# Reshaping a minibinder against a bacterial methyltransferase

A lone tryptophan marks one side of the binding site on this target, a methyltransferase from a Gammaproteobacteria bacterium. The site also takes in a strand edge and neighbouring helices and loops.

Target sequence: MDSIFKSSMVALKPGGIFGVVEHRANPGTDLEAMKSSGYVTEAHAIEVALKNGFELVAKSEINANSKDTKDHPKGVWTLPPRLRLDDVDREKYESIGESDRMTLLFRKPL

Starting binder, 77 residues: MFELFQKLAAELARRVDADDLEPFIFEFDGKRYIVEAYEVGDNPDYVGWRARDADDPDSELVDILFLVPKPDGNLFQ

Predicted complex (target, then binder):
Amino acid sequence: MDSIFKSSMVALKPGGIFGVVEHRANPGTDLEAMKSSGYVTEAHAIEVALKNGFELVAKSEINANSKDTKDHPKGVWTLPPRLRLDDVDREKYESIGESDRMTLLFRKPL
Amino acid sequence: MFELFQKLAAELARRVDADDLEPFIFEFDGKRYIVEAYEVGDNPDYVGWRARDADDPDSELVDILFLVPKPDGNLFQ
């Protein structure tokens, strides 16, 4: 995460807009659980962005999914489009749909 | 700007999930943006997207950059 945020800072004009979409973990999920599940907390994504010099401008729920319980056997990759369990409980995971995703708006300072 | 950001974020997420990475024109509030996949560093787990005003001349730096996870990716790879 830190590396791609650094590269994004370099690529943007001063005052440029930086948008991040990511699979959203429940608050308080620790780093090892994030790595194994593929879900990231908003707090961690914001922390890394601020560390790289971005300013937080807004958050949006446009990509949210309240059906996502975030407790799946193969982490986030259990859900569509990946469906890592193949045919096992496929209807269940298709009815949940895609993961609950955060949508964050940052800005590069002038 | 917030409505543009929200609509673009949703459209890019939908396109990445469908493996549709072709460049496109995104219209918002009478203005046209050129949106295209853009390689940001060496991260295989994300699709980078740049968006720029269709009337703005070529520039090495971008006005808008979006990161969207690939179906098999996350921020930790």

Every structure here is predicted, and every effect on binding is computed from those structures rather than measured.

The binder pairs its fourth strand with the target's strand from Ile17 to Val21, flanked by its first helix and its tail. Each variant carries replacements in the binder and is compared with the reference, the best design so far, initially the starting binder.

## Glutamine in place of Asn43, glycine in place of Ser59

Q: Is this variant's predicted binding better, worse or the same?

A: About the same. Gln43 gives up its loop's contact with the target's Ile4, but the binder's Val40 shifts there, perhaps compensating. Ser59 only grazes the target's Lys13, so glycine has little to lose. The reference stays.

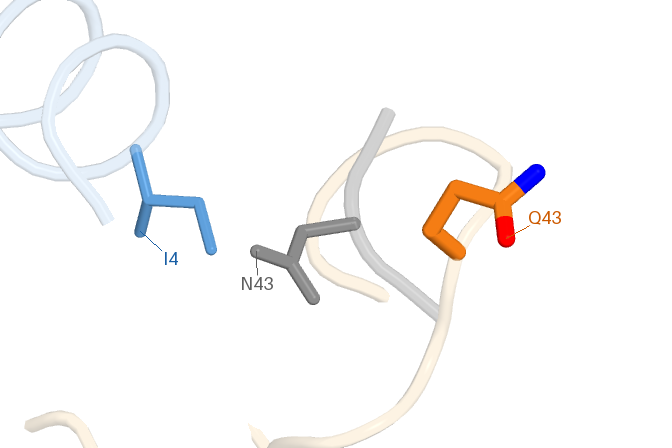
Glutamine (orange) in place of Asn43 (gray), with the target's Ile4 (blue). Dashes in these pictures mark polar contacts in a single prediction; only those that persist from model to model count as bonds in the text.

## Tyrosine in place of Phe5, lysine in place of Leu61

Q: Does this pair help, hurt or do neither?

A: It helps predicted binding. In the first helix, Tyr5 keeps the target's Leu105 and trades Thr103 and Leu104 for Ile17. Loop residue Lys61 hydrogen-bonds to the target's Val10 backbone, which a leucine side chain cannot do. Either could explain the gain, and both enter the reference.

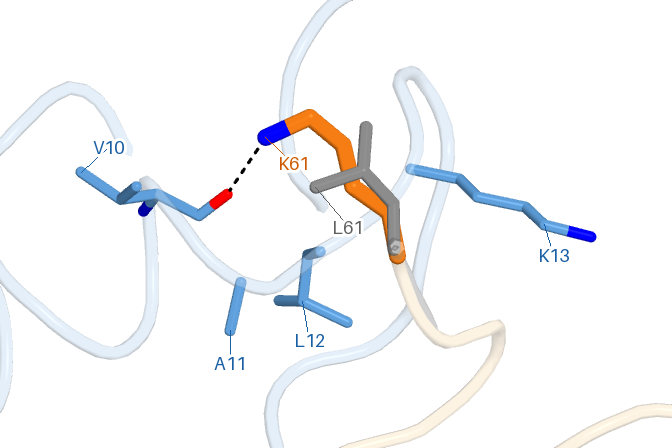
Lysine in place of Leu61, with the target's Val10 through Lys13.

## Leucine in place of Phe66, glycine in place of Lys70, tyrosine in place of Phe76

Q: How do these replacements rate for binding?

A: Harmful, the prediction says. The tail's Phe76 nestles among the target's Leu31, Met34, Lys35, Val40 and His44. Tyrosine keeps only Lys35, suggesting that this pocket disfavors a hydroxyl. On the strand, Leu66 loses the target's Val21 and Leu105, while Lys70 has little contact to surrender. None is kept.

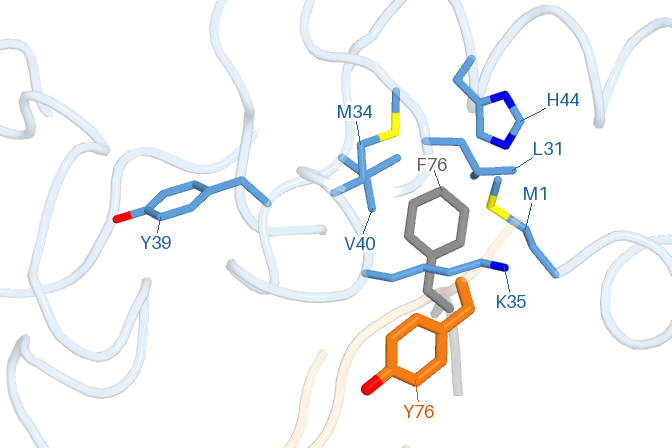
Tyrosine in place of Phe76, with the target's Leu31, Met34, Lys35, Val40 and His44.

## Tryptophan in place of Tyr5, proline in place of Val62

Q: Does the binder become less sticky toward the target?

A: Yes, as modelled. Trp5 touches more target residues but leaves Ile17. Loop residue Pro62, lacking an amide hydrogen, loses a backbone hydrogen bond to the target's Ala11. Either might be responsible, and the reference stands.

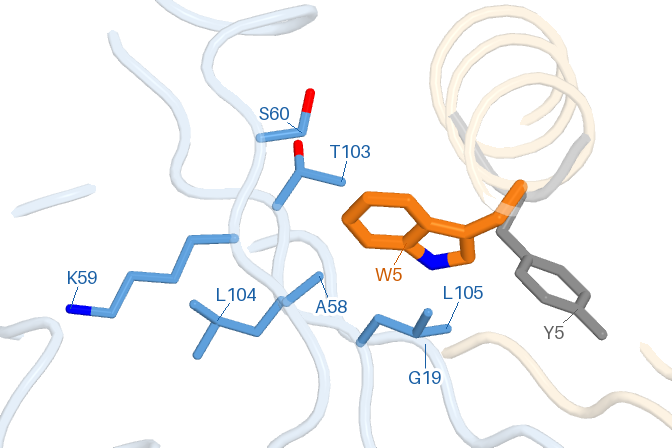
Tryptophan in place of Tyr5, with the target's Ala58 through Ser60 and Thr103 through Leu105.

## Proline in place of Val62 and Leu75, leucine in place of Phe76

Q: Is binding preserved in this variant?

A: Preserved and improved, by prediction. Leu76 occupies the target's pocket, exchanging Leu31 for Met1, and the binder's Asn74 gains a hydrogen bond to the target's Lys35 backbone. Both prolines shed contacts, though they may usefully stiffen their loops. Since Pro62 also appears in the preceding variant, the tail is a plausible source of the gain. All three are carried forward.

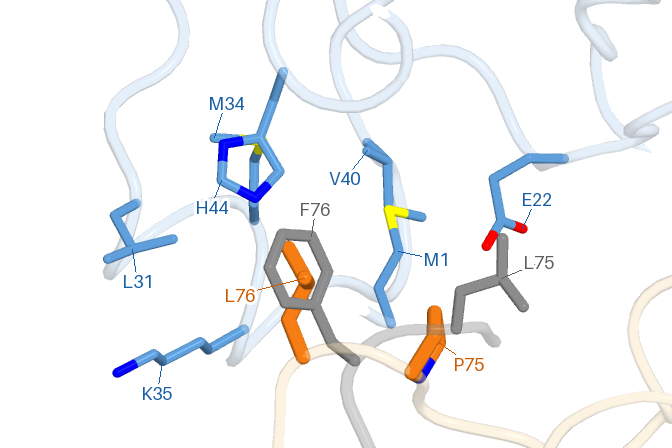
Leucine in place of Phe76 and proline in place of Leu75, with the target's Met1, Glu22, Met34 and His44.

## Leucine in place of Ala10, glutamate in place of Pro62 and Asp63

Q: Is this variant better, worse or the same as the reference?

A: About the same in predicted binding. Helix residue Leu10 meets the target's Ile62 just as alanine does, and Glu63 retains the salt bridge to the target's Lys13. Glu62 restores the backbone bond to the target's Ala11 without evident net benefit. The reference is unchanged.

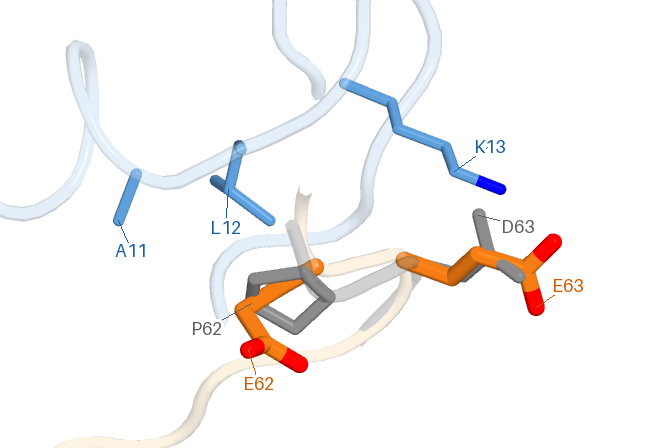
Glutamate in place of Pro62 and Asp63, with the target's Ala11, Leu12 and Lys13.

## Aspartate in place of Lys7, histidine in place of Phe66

Q: Rate this pair: helps, hurts or neutral?

A: It hurts modelled binding. Helix position 7 scarcely reaches the target. His66 still lies over the target's Gly19, but its strand neighbours Leu65 and Val68 lose packing, so a polar ring may suit this surface poorly. Neither is kept.

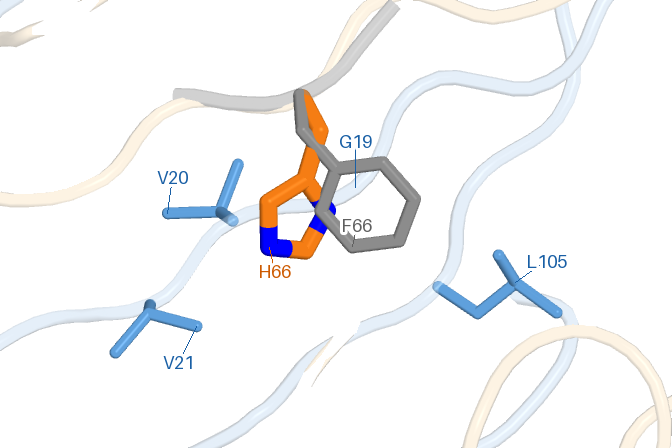
Histidine in place of Phe66, with the target's Gly19, Val21 and Leu105.

## Histidine in place of Ser59, valine in place of Leu67

Q: How does this modification rate?

A: Neutral, most likely, going by the prediction. Val67 keeps the strand's backbone bonds and stays against hydrophobic target residues, exchanging Phe5 for Val20. His59 finds no lasting partner. The reference stays.

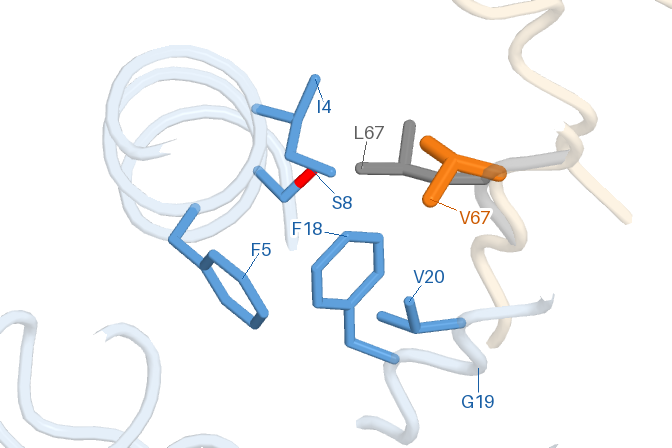
Valine in place of Leu67, with the target's Ile4, Phe5, Phe18 and Val20.

## Phenylalanine in place of Tyr5, proline in place of Gly73

Q: Does the binder lose stickiness?

A: Yes, it is predicted to be far less sticky. Phe5 moves from the target's Ile17 back to Thr103 and Leu104. In the tail, Pro73 rests against the target's Trp77 but loses glycine's backbone hydrogen bond to it, possibly because proline restricts the backbone's shape. Both are dropped.

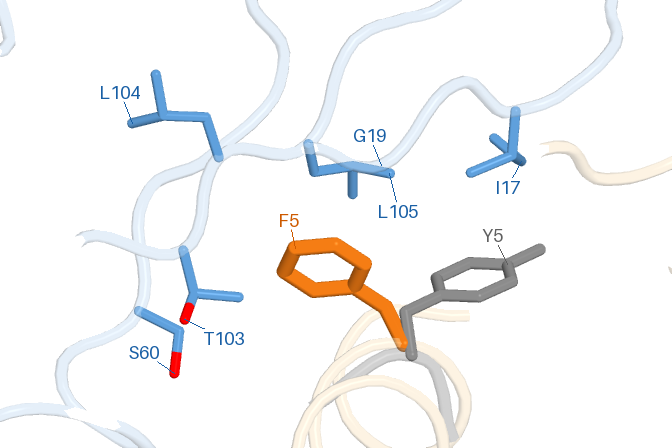
Phenylalanine in place of Tyr5, with the target's Ile17 and Thr103 through Leu105.

## Methionine in place of Phe66, arginine in place of Leu76

Q: Does binding hold up in this variant?

A: No, computed binding falls sharply. Met66 still covers the target's Gly19, but Arg76 leaves the pocket, and the tail's hydrogen bonds to the target's Met1 and Lys35 disappear. The cost of burying a charge is a likely reason. The reference stands.

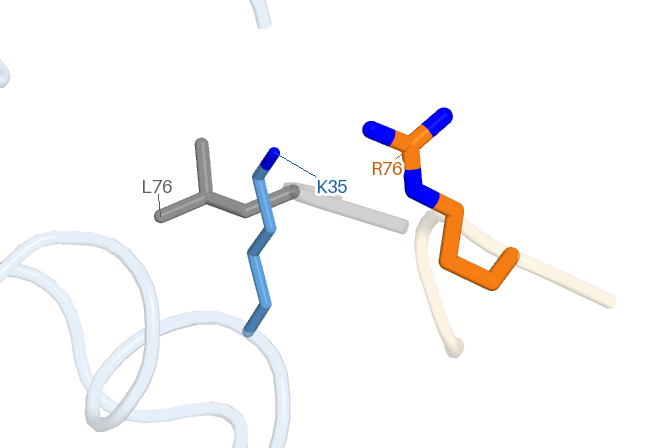
Arginine in place of Leu76, with the target's Lys35 and the old binder overlaid on the new pose.

## Tyrosine in place of Phe2, asparagine in place of Asp63

Q: Is binding better, worse or the same with this pair?

A: Better, as predicted. Near the binder's start, Tyr2 meets the same target residues as phenylalanine: Val57, Ala58 and Leu105. The binder's Asn63 keeps its backbone bond to the target's Ile17 but loses the salt bridge to Lys13. The contacts do not explain the gain. Both join the reference.

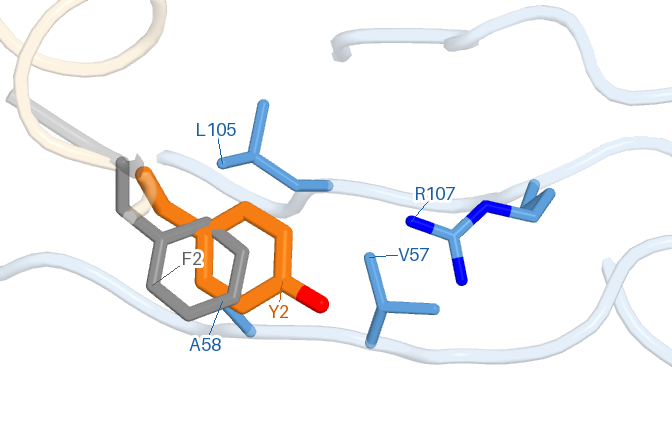
Tyrosine in place of Phe2, with the target's Val57, Ala58, Leu105 and Arg107.

## Asparagine in place of Asp17, serine in place of Asn63

Q: Do these replacements help, hurt or neither?

A: Neither, in the model. Helix residue Asn17 swaps a like-charge encounter with the target's Glu98 for a hydrogen bond but forfeits the salt bridge to Arg101, effects that may cancel. Ser63 keeps the backbone bond. Neither is adopted.

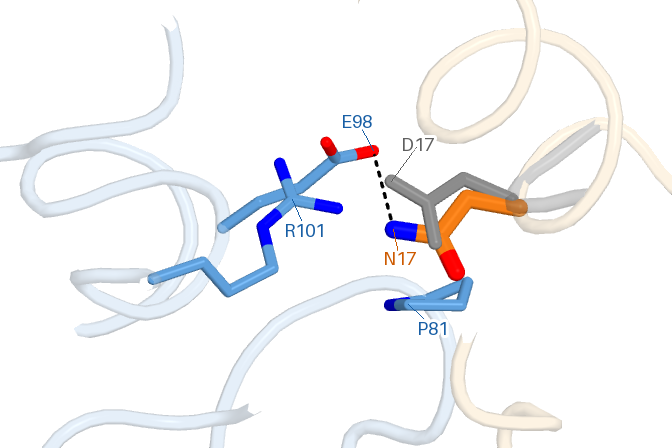
Asparagine in place of Asp17, with the target's Pro81, Glu98 and Arg101.

## Arginine in place of Lys61, alanine in place of Asp72

Q: How does this pair rate for binding?

A: Very harmful, by prediction. Arg61 adds hydrogen bonds to the target's backbone, and the tail's Ala72 finds new contacts, but the salt bridges to the target's Arg82 and Arg84 vanish. That loss may outweigh the additions. The reference stays.

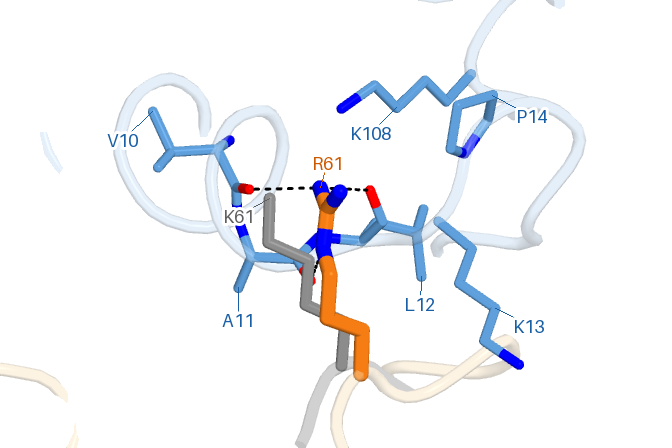
Arginine in place of Lys61, with the target's Val10 through Pro14 and Lys108.

## Leucine in place of Asn43 and Asn74, methionine in place of Pro69

Q: Is this variant less sticky?

A: Yes, it is expected to be. Leu43 leaves the target's Ile4, and Leu74 stays against the target's Trp77 but cannot supply asparagine's hydrogen bond to Lys35. A new backbone bond from strand residue Met69 to the target's Val21 apparently fails to compensate. None is kept.

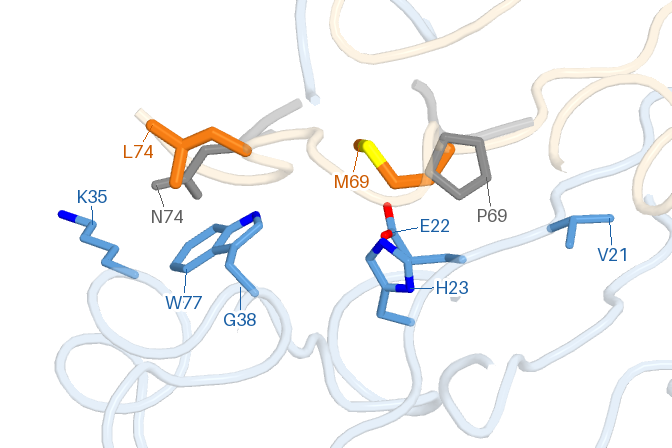
Methionine in place of Pro69 and leucine in place of Asn74, with the target's Val21, Lys35 and Trp77.

## Glutamate in place of Asp17, leucine in place of Gly41, phenylalanine in place of Ile64

Q: Is binding preserved here?

A: No, predicted binding is greatly reduced. Glu17 keeps its salt bridge, while loop residue Leu41 and strand residue Phe64 settle against the target's Ser7 and Ile17, respectively. The binder's Val40 loses some packing, but the contacts leave so large a drop unexplained. The reference stands.

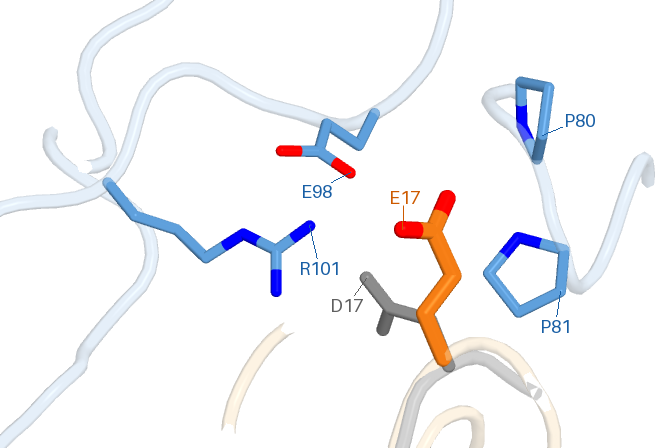
Glutamate in place of Asp17, with the target's Pro81, Glu98 and Arg101.

## Isoleucine in place of Ala10, leucine in place of Phe66, phenylalanine in place of Leu76

Q: Better, worse or the same as the reference?

A: Worse, as computed. Ile10 keeps alanine's contact, while Leu66 again loses the target's Leu105. Phe76 fills the pocket, but the binder's Asn74 loses its hydrogen bond, hinting that leucine seats the tail better. None is adopted.

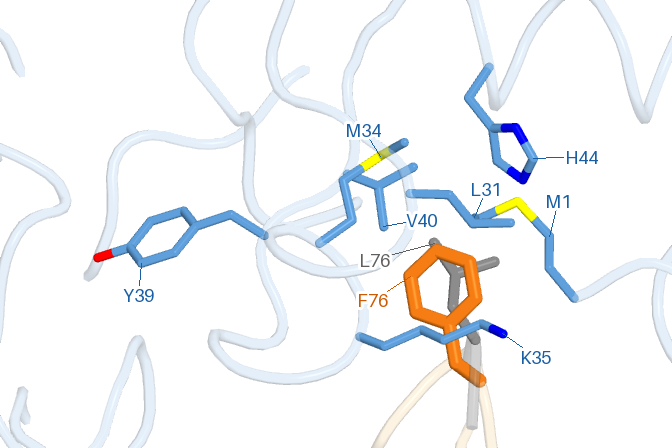
Phenylalanine in place of Leu76, with the target's Met1, Leu31, Met34 and His44.

## Glutamate in place of Asp72, arginine in place of Gly73, tyrosine in place of Leu76

Q: Rate this trio: helps, hurts or neutral?

A: It hurts predicted binding badly. Arg73 keeps the backbone bond to the target's Trp77, but Glu72 bridges only to the target's Arg82. Tyr76 abandons the pocket for the target's Ser36, again suggesting a poor fit for polar groups. The reference stays.

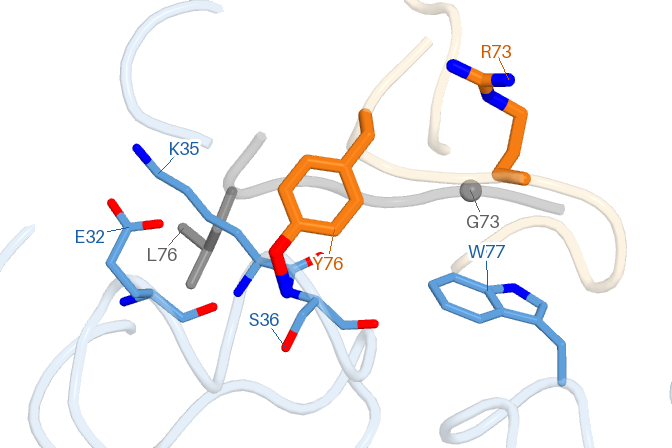
Tyrosine in place of Leu76 and arginine in place of Gly73, with the target's Ser36 and Trp77 and the old binder overlaid on the new pose.

## Phenylalanine in place of Lys61, tyrosine in place of Asn74

Q: How do these aromatic replacements rate?

A: Harmful, in the prediction. Phe61 loses the hydrogen bond to the target's Val10, and Tyr74 loses the one to the target's Lys35 while still touching Trp77. Both positions seem to prefer a donor placed to reach the backbone. Neither is kept.

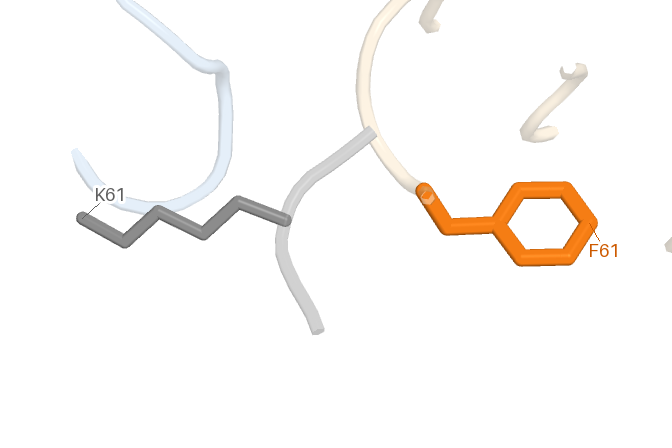
Phenylalanine in place of Lys61, with the old binder overlaid on the new pose.

## What this target wants

The best design carries Tyr2, Tyr5, Lys61, Pro62, Asn63, Pro75 and Leu76. Its predicted binding is far better than the starting binder's, and its interface is modelled with confidence.

Final sequence: MYELYQKLAAELARRVDADDLEPFIFEFDGKRYIVEAYEVGDNPDYVGWRARDADDPDSEKPNILFLVPKPDGNPLQ

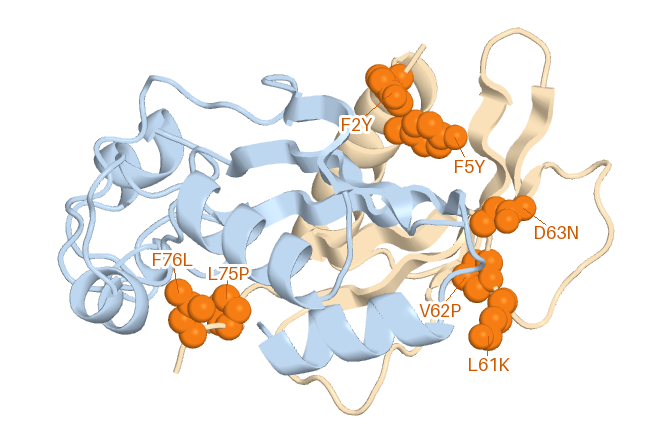
The final complex, with the target pale blue, the binder pale orange and side chains that differ from the start as orange spheres.

Every variant combines replacements, so lessons about single positions are inferences. The predictions favor a binder whose backbone at positions 63, 65 and 67 pairs with the target's Ile17, Gly19 and Val21, with aliphatic side chains at binder positions 65 and 67 and phenylalanine at 66. Alongside, they favor Tyr2 and Tyr5 over the target's Leu105, and Lys61 reaching the target's Val10 backbone.

In the tail, they favor Asp72 against the target's two arginines, Gly73 and Asn74 beside its tryptophan, and Pro75 followed by Leu76 in the largely hydrophobic pocket. Binder positions 59, 62 and 63 appear tolerant. The predictions argue against polar or charged side chains at 76, replacing Phe66, and trading the tail's salt bridges or hydrogen bonds for nonpolar contact.